# Mutating a minibinder against the response regulator CheY

The surface covered by this 87-residue minibinder consisted of a helix and a neighbouring loop on CheY, a chemotaxis-family response regulator from Oligoflexales.

Target sequence: MTEKKSLLIIDDEGDIAEILATLLEDEFECEYVVSGEEGLNKIQTNQYSAIITDLEMPDISGINIIKTVRENNDNIPIFISTGHDHAHPKVQTALSIGAQAALHKPFLDPDDLIATLKPHLG

Starting binder: SEGEERALDRFERKVRELIPPDQAASMRRIAAYHLSAEELPDNIGEIALDIILRIAKKRGLRIDPERLREALEELIRGFEEARRAAQ

Modelled complex:
């Protein structure tokens, strides 16, 4: 690997965001923010290879993050971080509007996360 | 569960001997996250230890790895006991 791809993690639970960033740091350059507003600001001002957004945040939901990014004709890969199972309506909605896949909490094994992320990053 | 919370309380108290109280509370939450799954990998203690030490390093904290390992092993035993009692 000559250069690591960059990820933005958006999760209002800062400890979870930090765990996820730490699990992925050997493979990716990770940055995390703790609000949807900060997430959207970072997307506008920086270039990332992918976004991982939590679905349920008090300011801006993960579904609204996806909608906003896609409305700007940005095809950046977006993954959702969720405690819900795959069949949950919010997970299915996120996938239907442009999320590439779901990452299901709790995150324990970095190899599983990398296997889900890498195929979508080119 | 009450048993899992008591184990986490003991863990936090031990970690407060090593790092500031706000950081010990943070490490308690991180440890609880790793133990939140219904079934735990056999190596969950090593996974949690590695993550906590990496996060501590990024925060400029130095934690004796052996003291932290002992605290995590005790926490994991407490979780296992609490879950068996609930079956």
């Amino acid at each position: 690997m000559t250069e690591k791809k960059s990820l933005l993690i958006i999760d209002d639970e800062g400890d979870i965001a930090e765990i996820l960033a730490t699990l992925l740091e050997d493979e990716f350059e990770c940055e995390y923010v703790v609000s949807g507003e900060e997430g959207l600001n970072k997307i506008q001002t920086n270039q990332y290879s992918a976004i991982i957004t939590d679905l349920e945040m008090p300011d801006i939901s993960g579904i609204n993050i996806i909608k906003t990014v896609r409305e700007n004709n940005d095809n950046i890969p977006i993954f959702i971080s969720t405690g819900h199972d795959h069949a949950h309506p919010k997970v299915q909605t996120a996938l239907s509007i442009g999320a590439q896949a779901a990452l299901h909490k709790p995150f324990l094994d970095p190899d599983d996360l990398i296997a889900t992320l890498k195929p979508h990053l080119g | 569960s009450e048993g899992e919370e008591r184990a986490l309380d003991r863990f936090e108290r031990k970690v407060r001997e090593l790092i500031p109280p706000d950081q010990a509370a943070s490490m308690r939450r991180i440890a609880a996250y790793h133990l939140s799954a219904e079934e735990l990998p056999d190596n969950i203690g090593e996974i949690a230890l590695d993550i906590i030490l990496r996060i501590a390093k990024k925060r400029g904290l130095r934690i004796d790895p052996e003291r932290l390992r002992e605290a995590l092993e005790e926490l994991i035993r407490g979780f296992e006991e609490a879950r068996r009692a609930a079956q």

The target helix presented the hydrophobic I16, I19 and L23, the polar T22, and the acidic D15, E18, E25 and D26, while the loop ran from K105 to L108. The binder met this surface mainly with its second and third helices. All structures and binding outcomes here came from computation, and none from measurement. Each step mutated the baseline, the best design up to that point.

## Step 1: Y to F at position 33

Binder Y33, in helix 2, lay against target I16, I19, P106 and F107 and hydrogen-bonded to the F107 backbone. With phenylalanine there, predicted affinity rose, and F33 entered the baseline. The hydrogen bond was gone, but the ring kept its packing and added target K105, while binder A37 met target P106. This largely nonpolar patch apparently suited a ring without a hydroxyl.

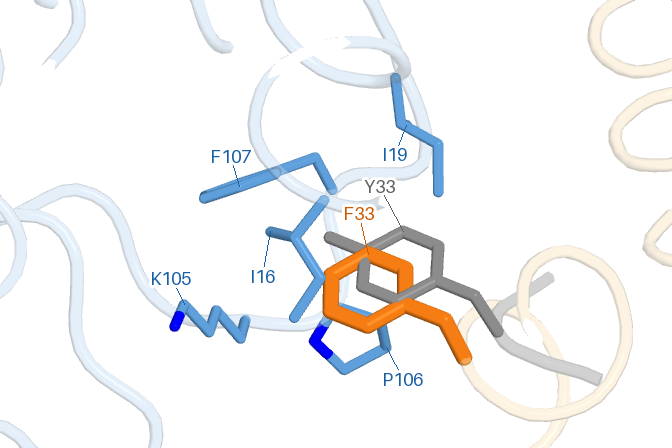
Y to F at position 33 beside target I16, I19 and K105 to F107, with the old side chain gray, the new one orange and target residues blue. Here and below, any dashes link polar atoms that lie close in one sampled model; a bond that most other predictions lack is treated as absent in the text.

## Step 2: I to W at position 30, F to V at position 33

Binder I30 rested on target D15 and I19, and F33 spanned the target's helix and loop. Predicted affinity fell when both were replaced. W30 hydrogen-bonded to target D15 but left I19, and V33 reached only I16 and I19. Losing the ring's hold on the loop was a plausible cause, although binder S26 and R59 also let go of target D15.

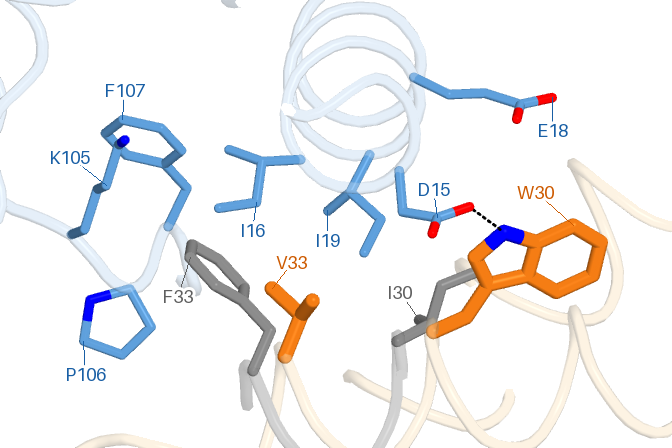
I to W at position 30 and F to V at position 33, with target D15, I16, E18, I19 and K105 to F107.

## Step 3: L to I at position 40, I to L at position 47

Binder L40, in a loop, had no lasting target contact, and I47, in helix 3, only grazed target L108. The swap raised predicted affinity, and both mutations were kept. I40 stayed clear of the target, whereas L47 settled against L108. Leucine branches farther from the backbone, which may have improved the fit, though neither mutation was tested alone.

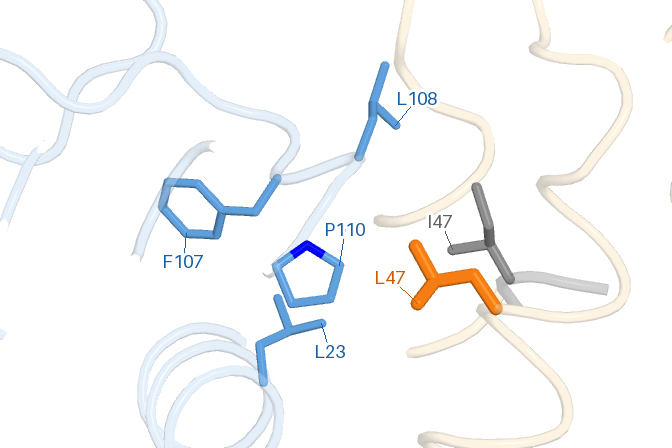
I to L at position 47, with target L23, F107, L108 and P110.

## Step 4: S to H at position 26, L to M at position 47

Binder S26 hydrogen-bonded to target D15, and L47 leaned on target L108. This pair brought a steep fall in predicted affinity. H26 bonded to target D15 and E18, and M47 reached L108 and D109, but binder F33 lost target K105 and binder H34 shifted from target I19 to L108. The new side chains may have unsettled helix 2.

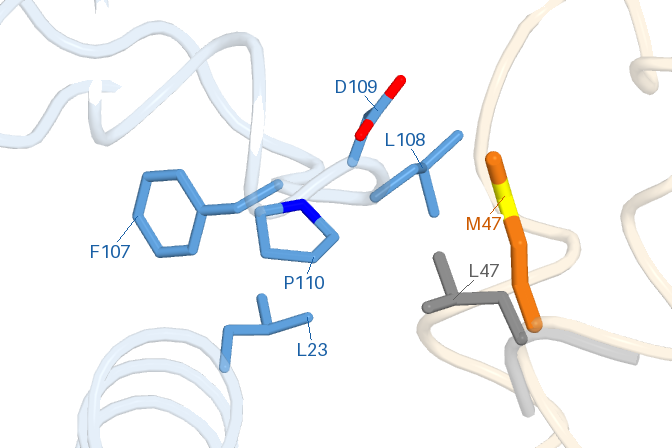
L to M at position 47, with target L23 and F107 to P110.

## Step 5: R to H at position 59

Binder R59, in helix 3, formed a salt bridge with target E18. Histidine in its place lowered predicted affinity sharply. H59 still touched and hydrogen-bonded to E18, but histidine is shorter and mostly neutral, so the lost charge pairing probably mattered.

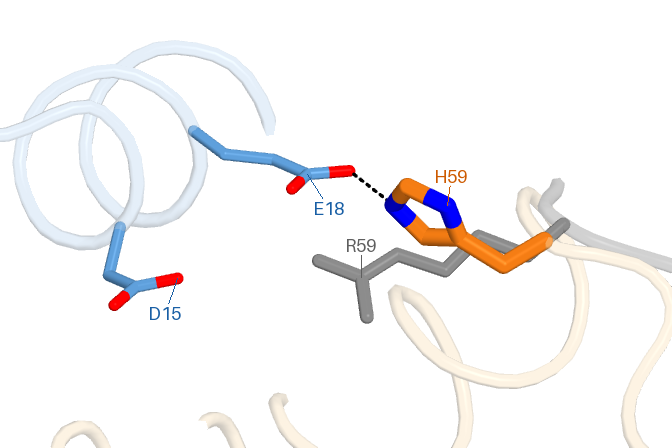
R to H at position 59, with target D15 and E18.

## Step 6: P to G at position 41, G to L at position 45, I to V at position 55

Binder P41 sat on target L108, G45 made no persistent contact, and I55 covered target E18 and T22. Predicted affinity dropped a long way. Neither G41 nor L45 engaged the target, and V55 kept only E18. Thinner packing and a more flexible loop could both have contributed.

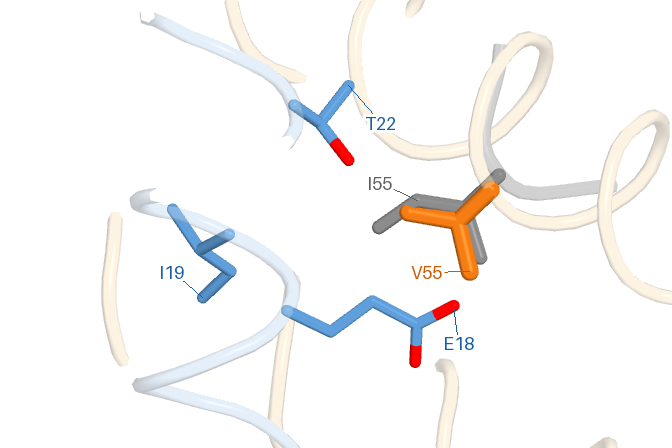
I to V at position 55, with target E18, I19 and T22.

## Step 7: S to D at position 26, F to Y at position 33, L to F at position 47

In the baseline, S26 bonded to target D15, F33 covered the patch between the target's helix and loop, and L47 met target L108. The result was a large fall in predicted affinity. The new aspartate lost target D15, as might be expected of like charges. Y33 regained the bond to the target's F107 backbone but lost K105, and F47 touched target L108 and D109. Tyrosine had already fared worse than phenylalanine at position 33, but the other mutations may have added to the cost.

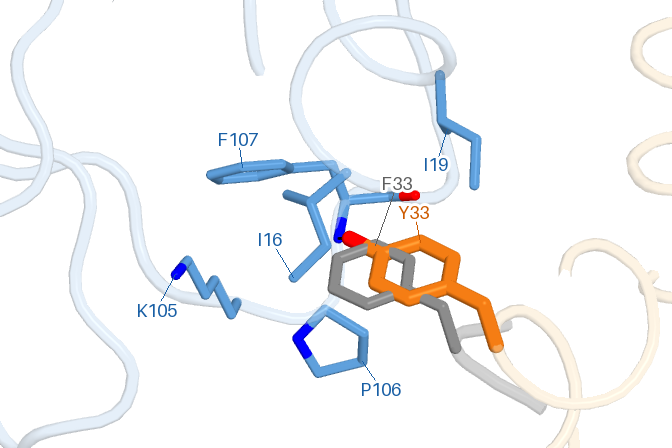
F to Y at position 33, with target I16, I19 and K105 to F107.

## Step 8: R to Y at position 59

Here tyrosine replaced the arginine paired with target E18. Predicted affinity fell markedly. Like histidine, Y59 lay against E18 and hydrogen-bonded to it. Together, these single mutations suggested that a neutral hydrogen bond could not substitute for the salt bridge.

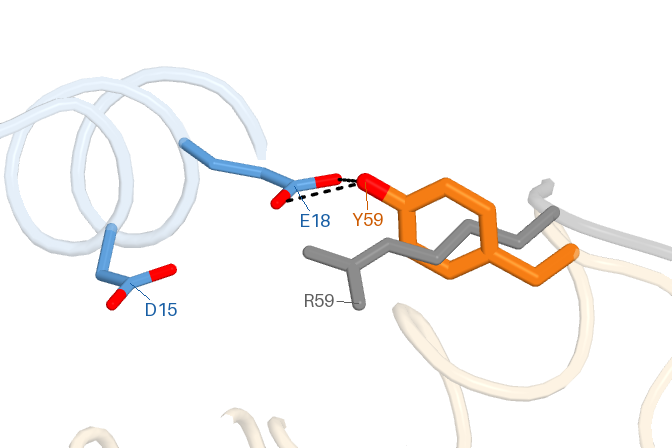
R to Y at position 59, with target D15 and E18.

## Step 9: I to Q at position 51, R to K at position 54, R to M at position 59

All three sites lay in helix 3. I51 contacted target I19, T22 and L23; R54 rested on target T22 and paired with E25 and D26; R59 paired with target E18. Predicted affinity plunged, and the binder could not be placed reliably on the target. New contacts were therefore unreadable, but a polar group in a hydrophobic patch and the lost charge at position 59 were both plausible liabilities.

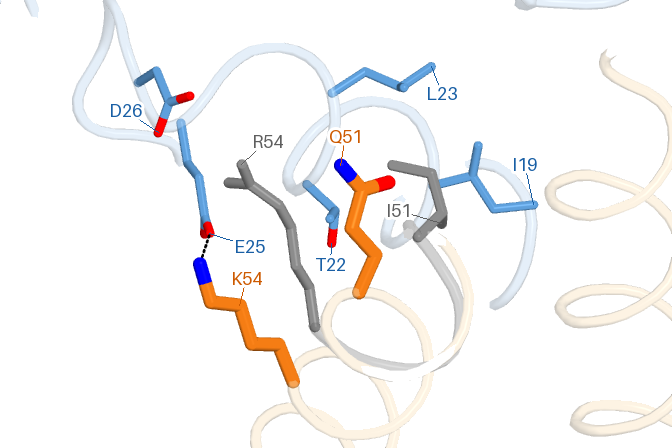
I to Q at position 51 and R to K at position 54, with target I19, T22, L23, E25 and D26.

## Step 10: I to K at position 30, H to L at position 34, I to M at position 52

Binder I30 touched target D15 and I19, H34 touched target I19, and I52 had no regular target partner. Predicted affinity went up, and all three mutations joined the baseline. K30 kept its predecessor's packing and added salt bridges to target D15 and E18. L34 stayed on target I19, and M52 remained out of contact. Lysine seemed well matched, with a hydrocarbon stem for I19 and a charged tip for the acids, but its share of the gain was not isolated.

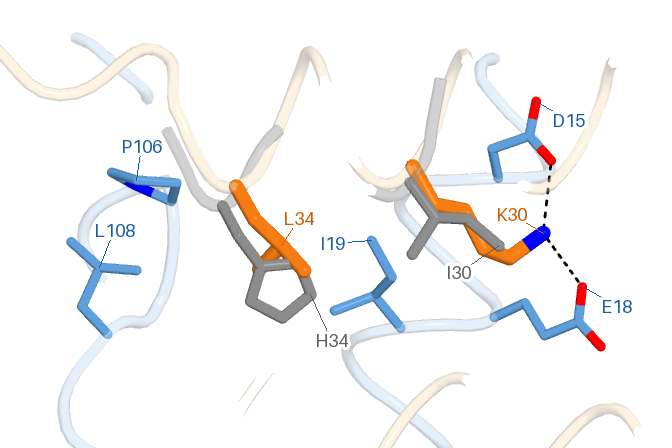
I to K at position 30 and H to L at position 34, with target D15, E18, I19, P106 and L108.

## Step 11: A to L at position 37, E to D at position 39, I to L at position 51

Binder A37 sat against target P106, E39 brushed target L108, and I51 now lay on target I19 and L23. The combination lowered predicted affinity. L37 added target L108 and L51 added target T22, while D39 drew clear. The contacts offered no clear explanation.

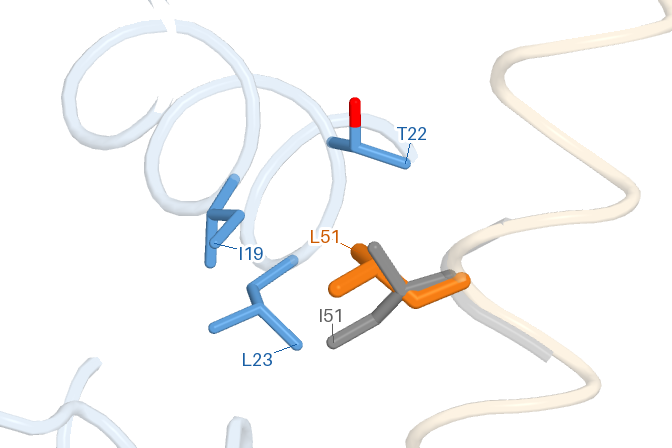
I to L at position 51, with target I19, T22 and L23.

## Step 12: F to M at position 33, L to P at position 47, I to L at position 51

Binder F33 bridged the target's helix and loop, L47 now touched target L108 and P110, and I51 covered target I19 and L23. A large drop in predicted affinity followed. M33 stayed on the target helix and lost the loop, P47 lost target P110, and L51 again added target T22. Binder P41 also left target L108. The hold on the loop had probably weakened, and proline may have distorted helix 3.

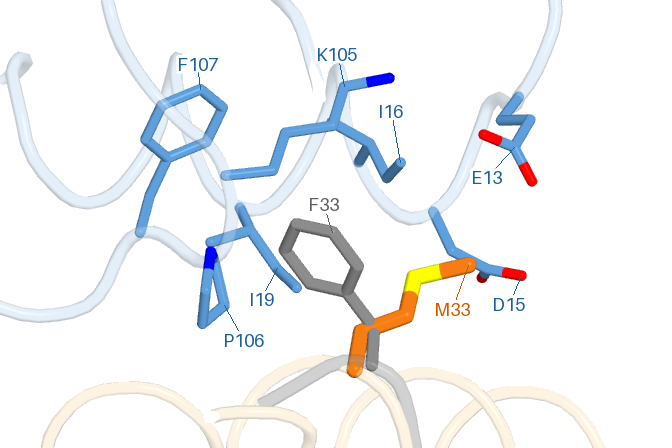
F to M at position 33, with target E13, D15, I16, I19 and K105 to F107.

## Step 13: K to R at position 30, L to I at position 47, L to V at position 75

Binder K30 lay along target D15, E18 and I19, L47 met target L108 and P110, and L75, in helix 4, had no stable target contact. Predicted affinity declined. R30 preserved the salt bridges but packed only on target I19, I47 merely skimmed target L108, and V75 stayed out of contact. With the charge retained, poorer packing was the likelier cause.

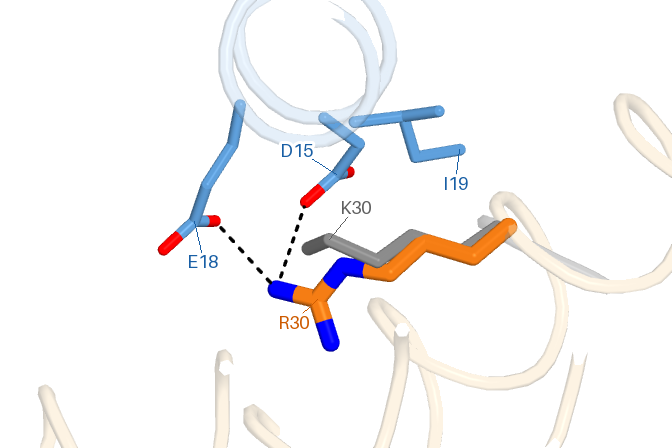
K to R at position 30, with target D15, E18 and I19.

## Step 14: S to D at position 36, R to E at position 54

Binder S36 lightly touched target P106, and R54 paired with target E25 and D26. With acids at both sites, predicted affinity fell steeply. D36 remained marginal, although binder A37 lost target P106. E54 kept target T22 but put a negative charge near E25, probably turning attraction into repulsion.

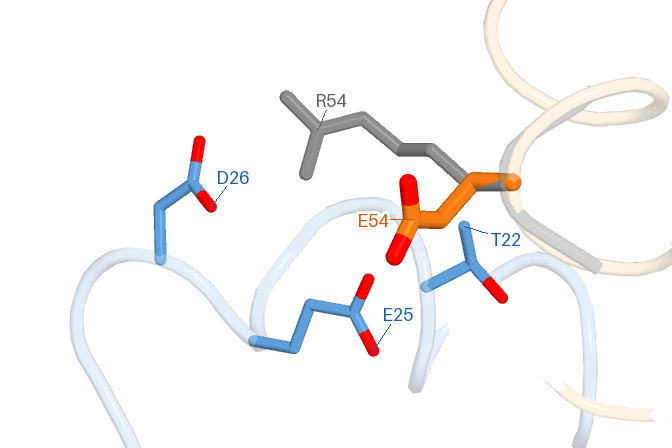
R to E at position 54, with target T22, E25 and D26.

## Step 15: S to H at position 36, L to V at position 47, K to T at position 58

Binder S36 grazed target P106, L47 rested on target L108 and P110, and K58 hydrogen-bonded to target T22 and paired with E25. Predicted affinity came out far lower. H36 and T58 had no sustained contacts, and V47 scarcely reached target L108. Shorter side chains seemed to have cost both hydrophobic packing and a salt bridge.

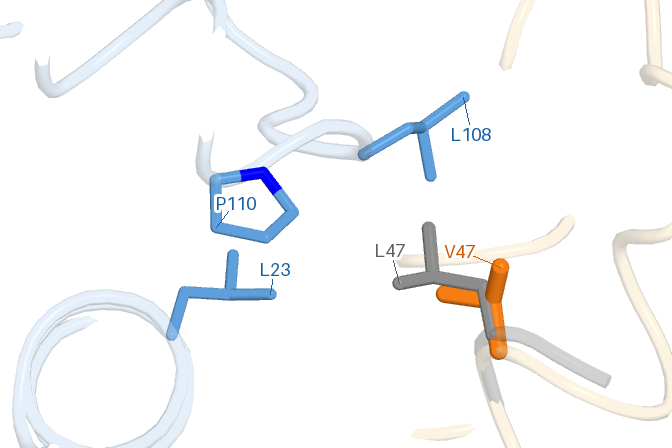
L to V at position 47, with target L23, L108 and P110.

## Step 16: R to K at position 29, K to R at position 58

Binder R29, in helix 2, formed a salt bridge with target D15, while K58 held target T22 and E25. Exchanging the bases left predicted affinity essentially unchanged, so the baseline stood. K29 still touched target D15 without the salt bridge, and R58 added one to target E18. The changes may have offset each other, or both may have mattered little.

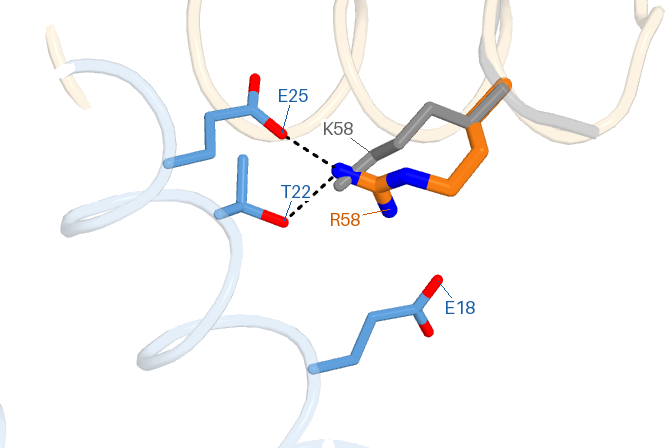
K to R at position 58, with target E18, T22 and E25.

## Step 17: S to K at position 26, R to Y at position 54

Binder S26 bonded to target D15, and R54 paired with target E25 and D26. These mutations cut predicted affinity severely. K26 touched target D15 without a salt bridge, and Y54 packed on target T22 and E25 with a hydrogen bond to the latter. Binder I55 and K58 both lost target T22, suggesting that the ring disturbed its neighbours as well as removing a charge.

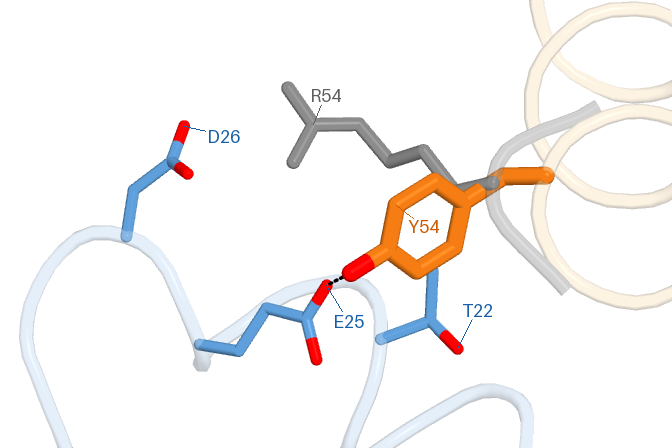
R to Y at position 54, with target T22, E25 and D26.

## Step 18: K to I at position 30, F to Y at position 33, I to F at position 40

Binder K30 paired with target D15 and E18, F33 lay across the target's helix and loop, and I40 made no steady contact. Predicted affinity sank considerably. I30 could form no salt bridges, Y33 traded packing on target F107 for a backbone hydrogen bond, and F40 stayed clear. Binder L47 also lost target L108. The fall was consistent with undoing parts of earlier gains.

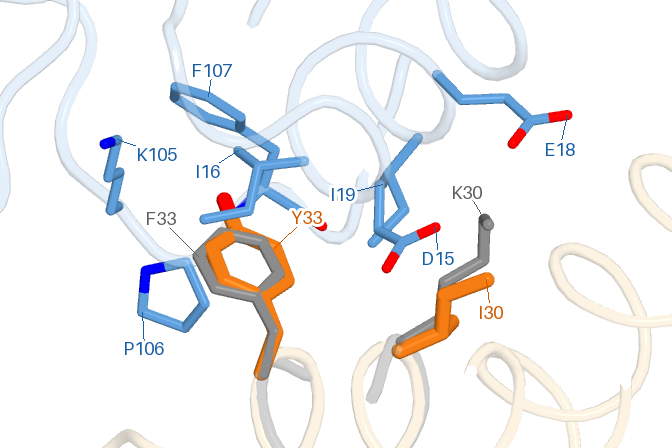
K to I at position 30 and F to Y at position 33, with target D15, I16, E18, I19 and K105 to F107.

## Step 19: L to I at position 47, R to Y at position 54

Binder L47 contacted target L108 and P110, and R54 engaged target T22, E25 and D26. Predicted affinity fell by a wide margin. I47 hardly met target L108, Y54 again replaced the salt bridges with a hydrogen bond to target E25, and binder I55 and K58 again lost target T22. The repeated pattern implicated tyrosine, though it was never tried alone.

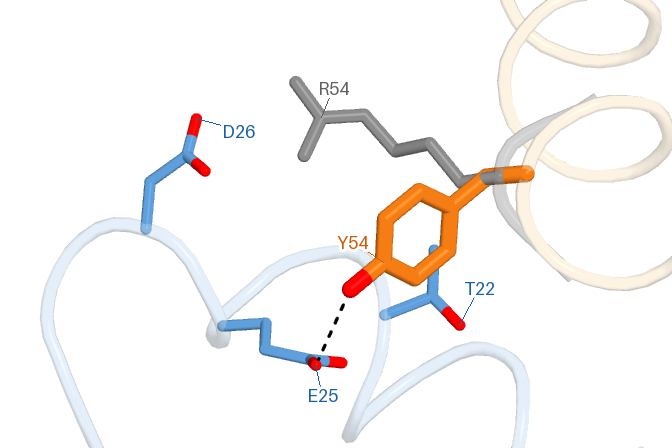
R to Y at position 54, with target T22, E25 and D26.

## The final design

The best design was the baseline from step 10, carrying I to K at position 30, Y to F at 33, H to L at 34, L to I at 40, I to L at 47 and I to M at 52. Its predicted affinity was far above that of the start, and its interface was modelled with confidence.

Final binder: SEGEERALDRFERKVRELIPPDQAASMRRKAAFLLSAEEIPDNIGELALDIMLRIAKKRGLRIDPERLREALEELIRGFEEARRAAQ

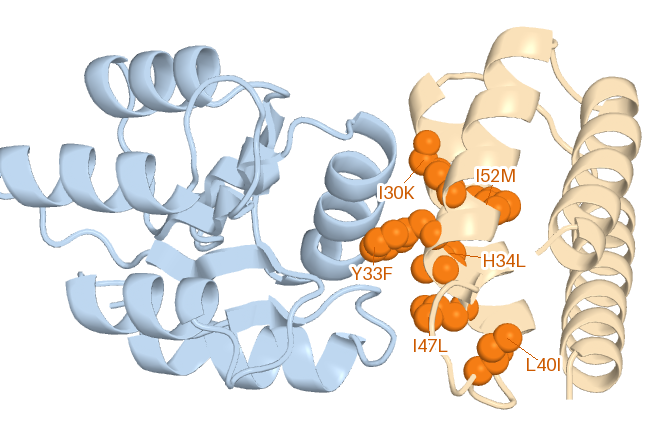
The final complex, with the target pale blue, the binder pale orange and side chains that differ from the start as orange spheres.

## What this target wants from a binder

The predictions favored a hydrophobic centre flanked by positive charge. In the centre, the preferred side chains were phenylalanine at binder position 33, joining target I16 and I19 to the loop, and leucine at 47, against target L108 and P110. Binder L34, I51 and I55 covered the target helix, with A37 and P41 on the loop.

Around the centre, the favored designs gave the target's acids basic partners: R29 for D15, K30 for D15 and E18, R54 for E25 and D26, lysine or arginine at 58 for E25, and R59 for E18. A small serine at 26 supplied a hydrogen bond to target D15.

The clearest things to avoid, each tested alone, were histidine or tyrosine at 59 and tyrosine at 33. Combined mutations also argued against an acid or tyrosine at 54, nonaromatic residues at 33, and departures from leucine at 47. Extra contacts were no guarantee of higher predicted affinity, which seemed to depend more on matching shape and charge.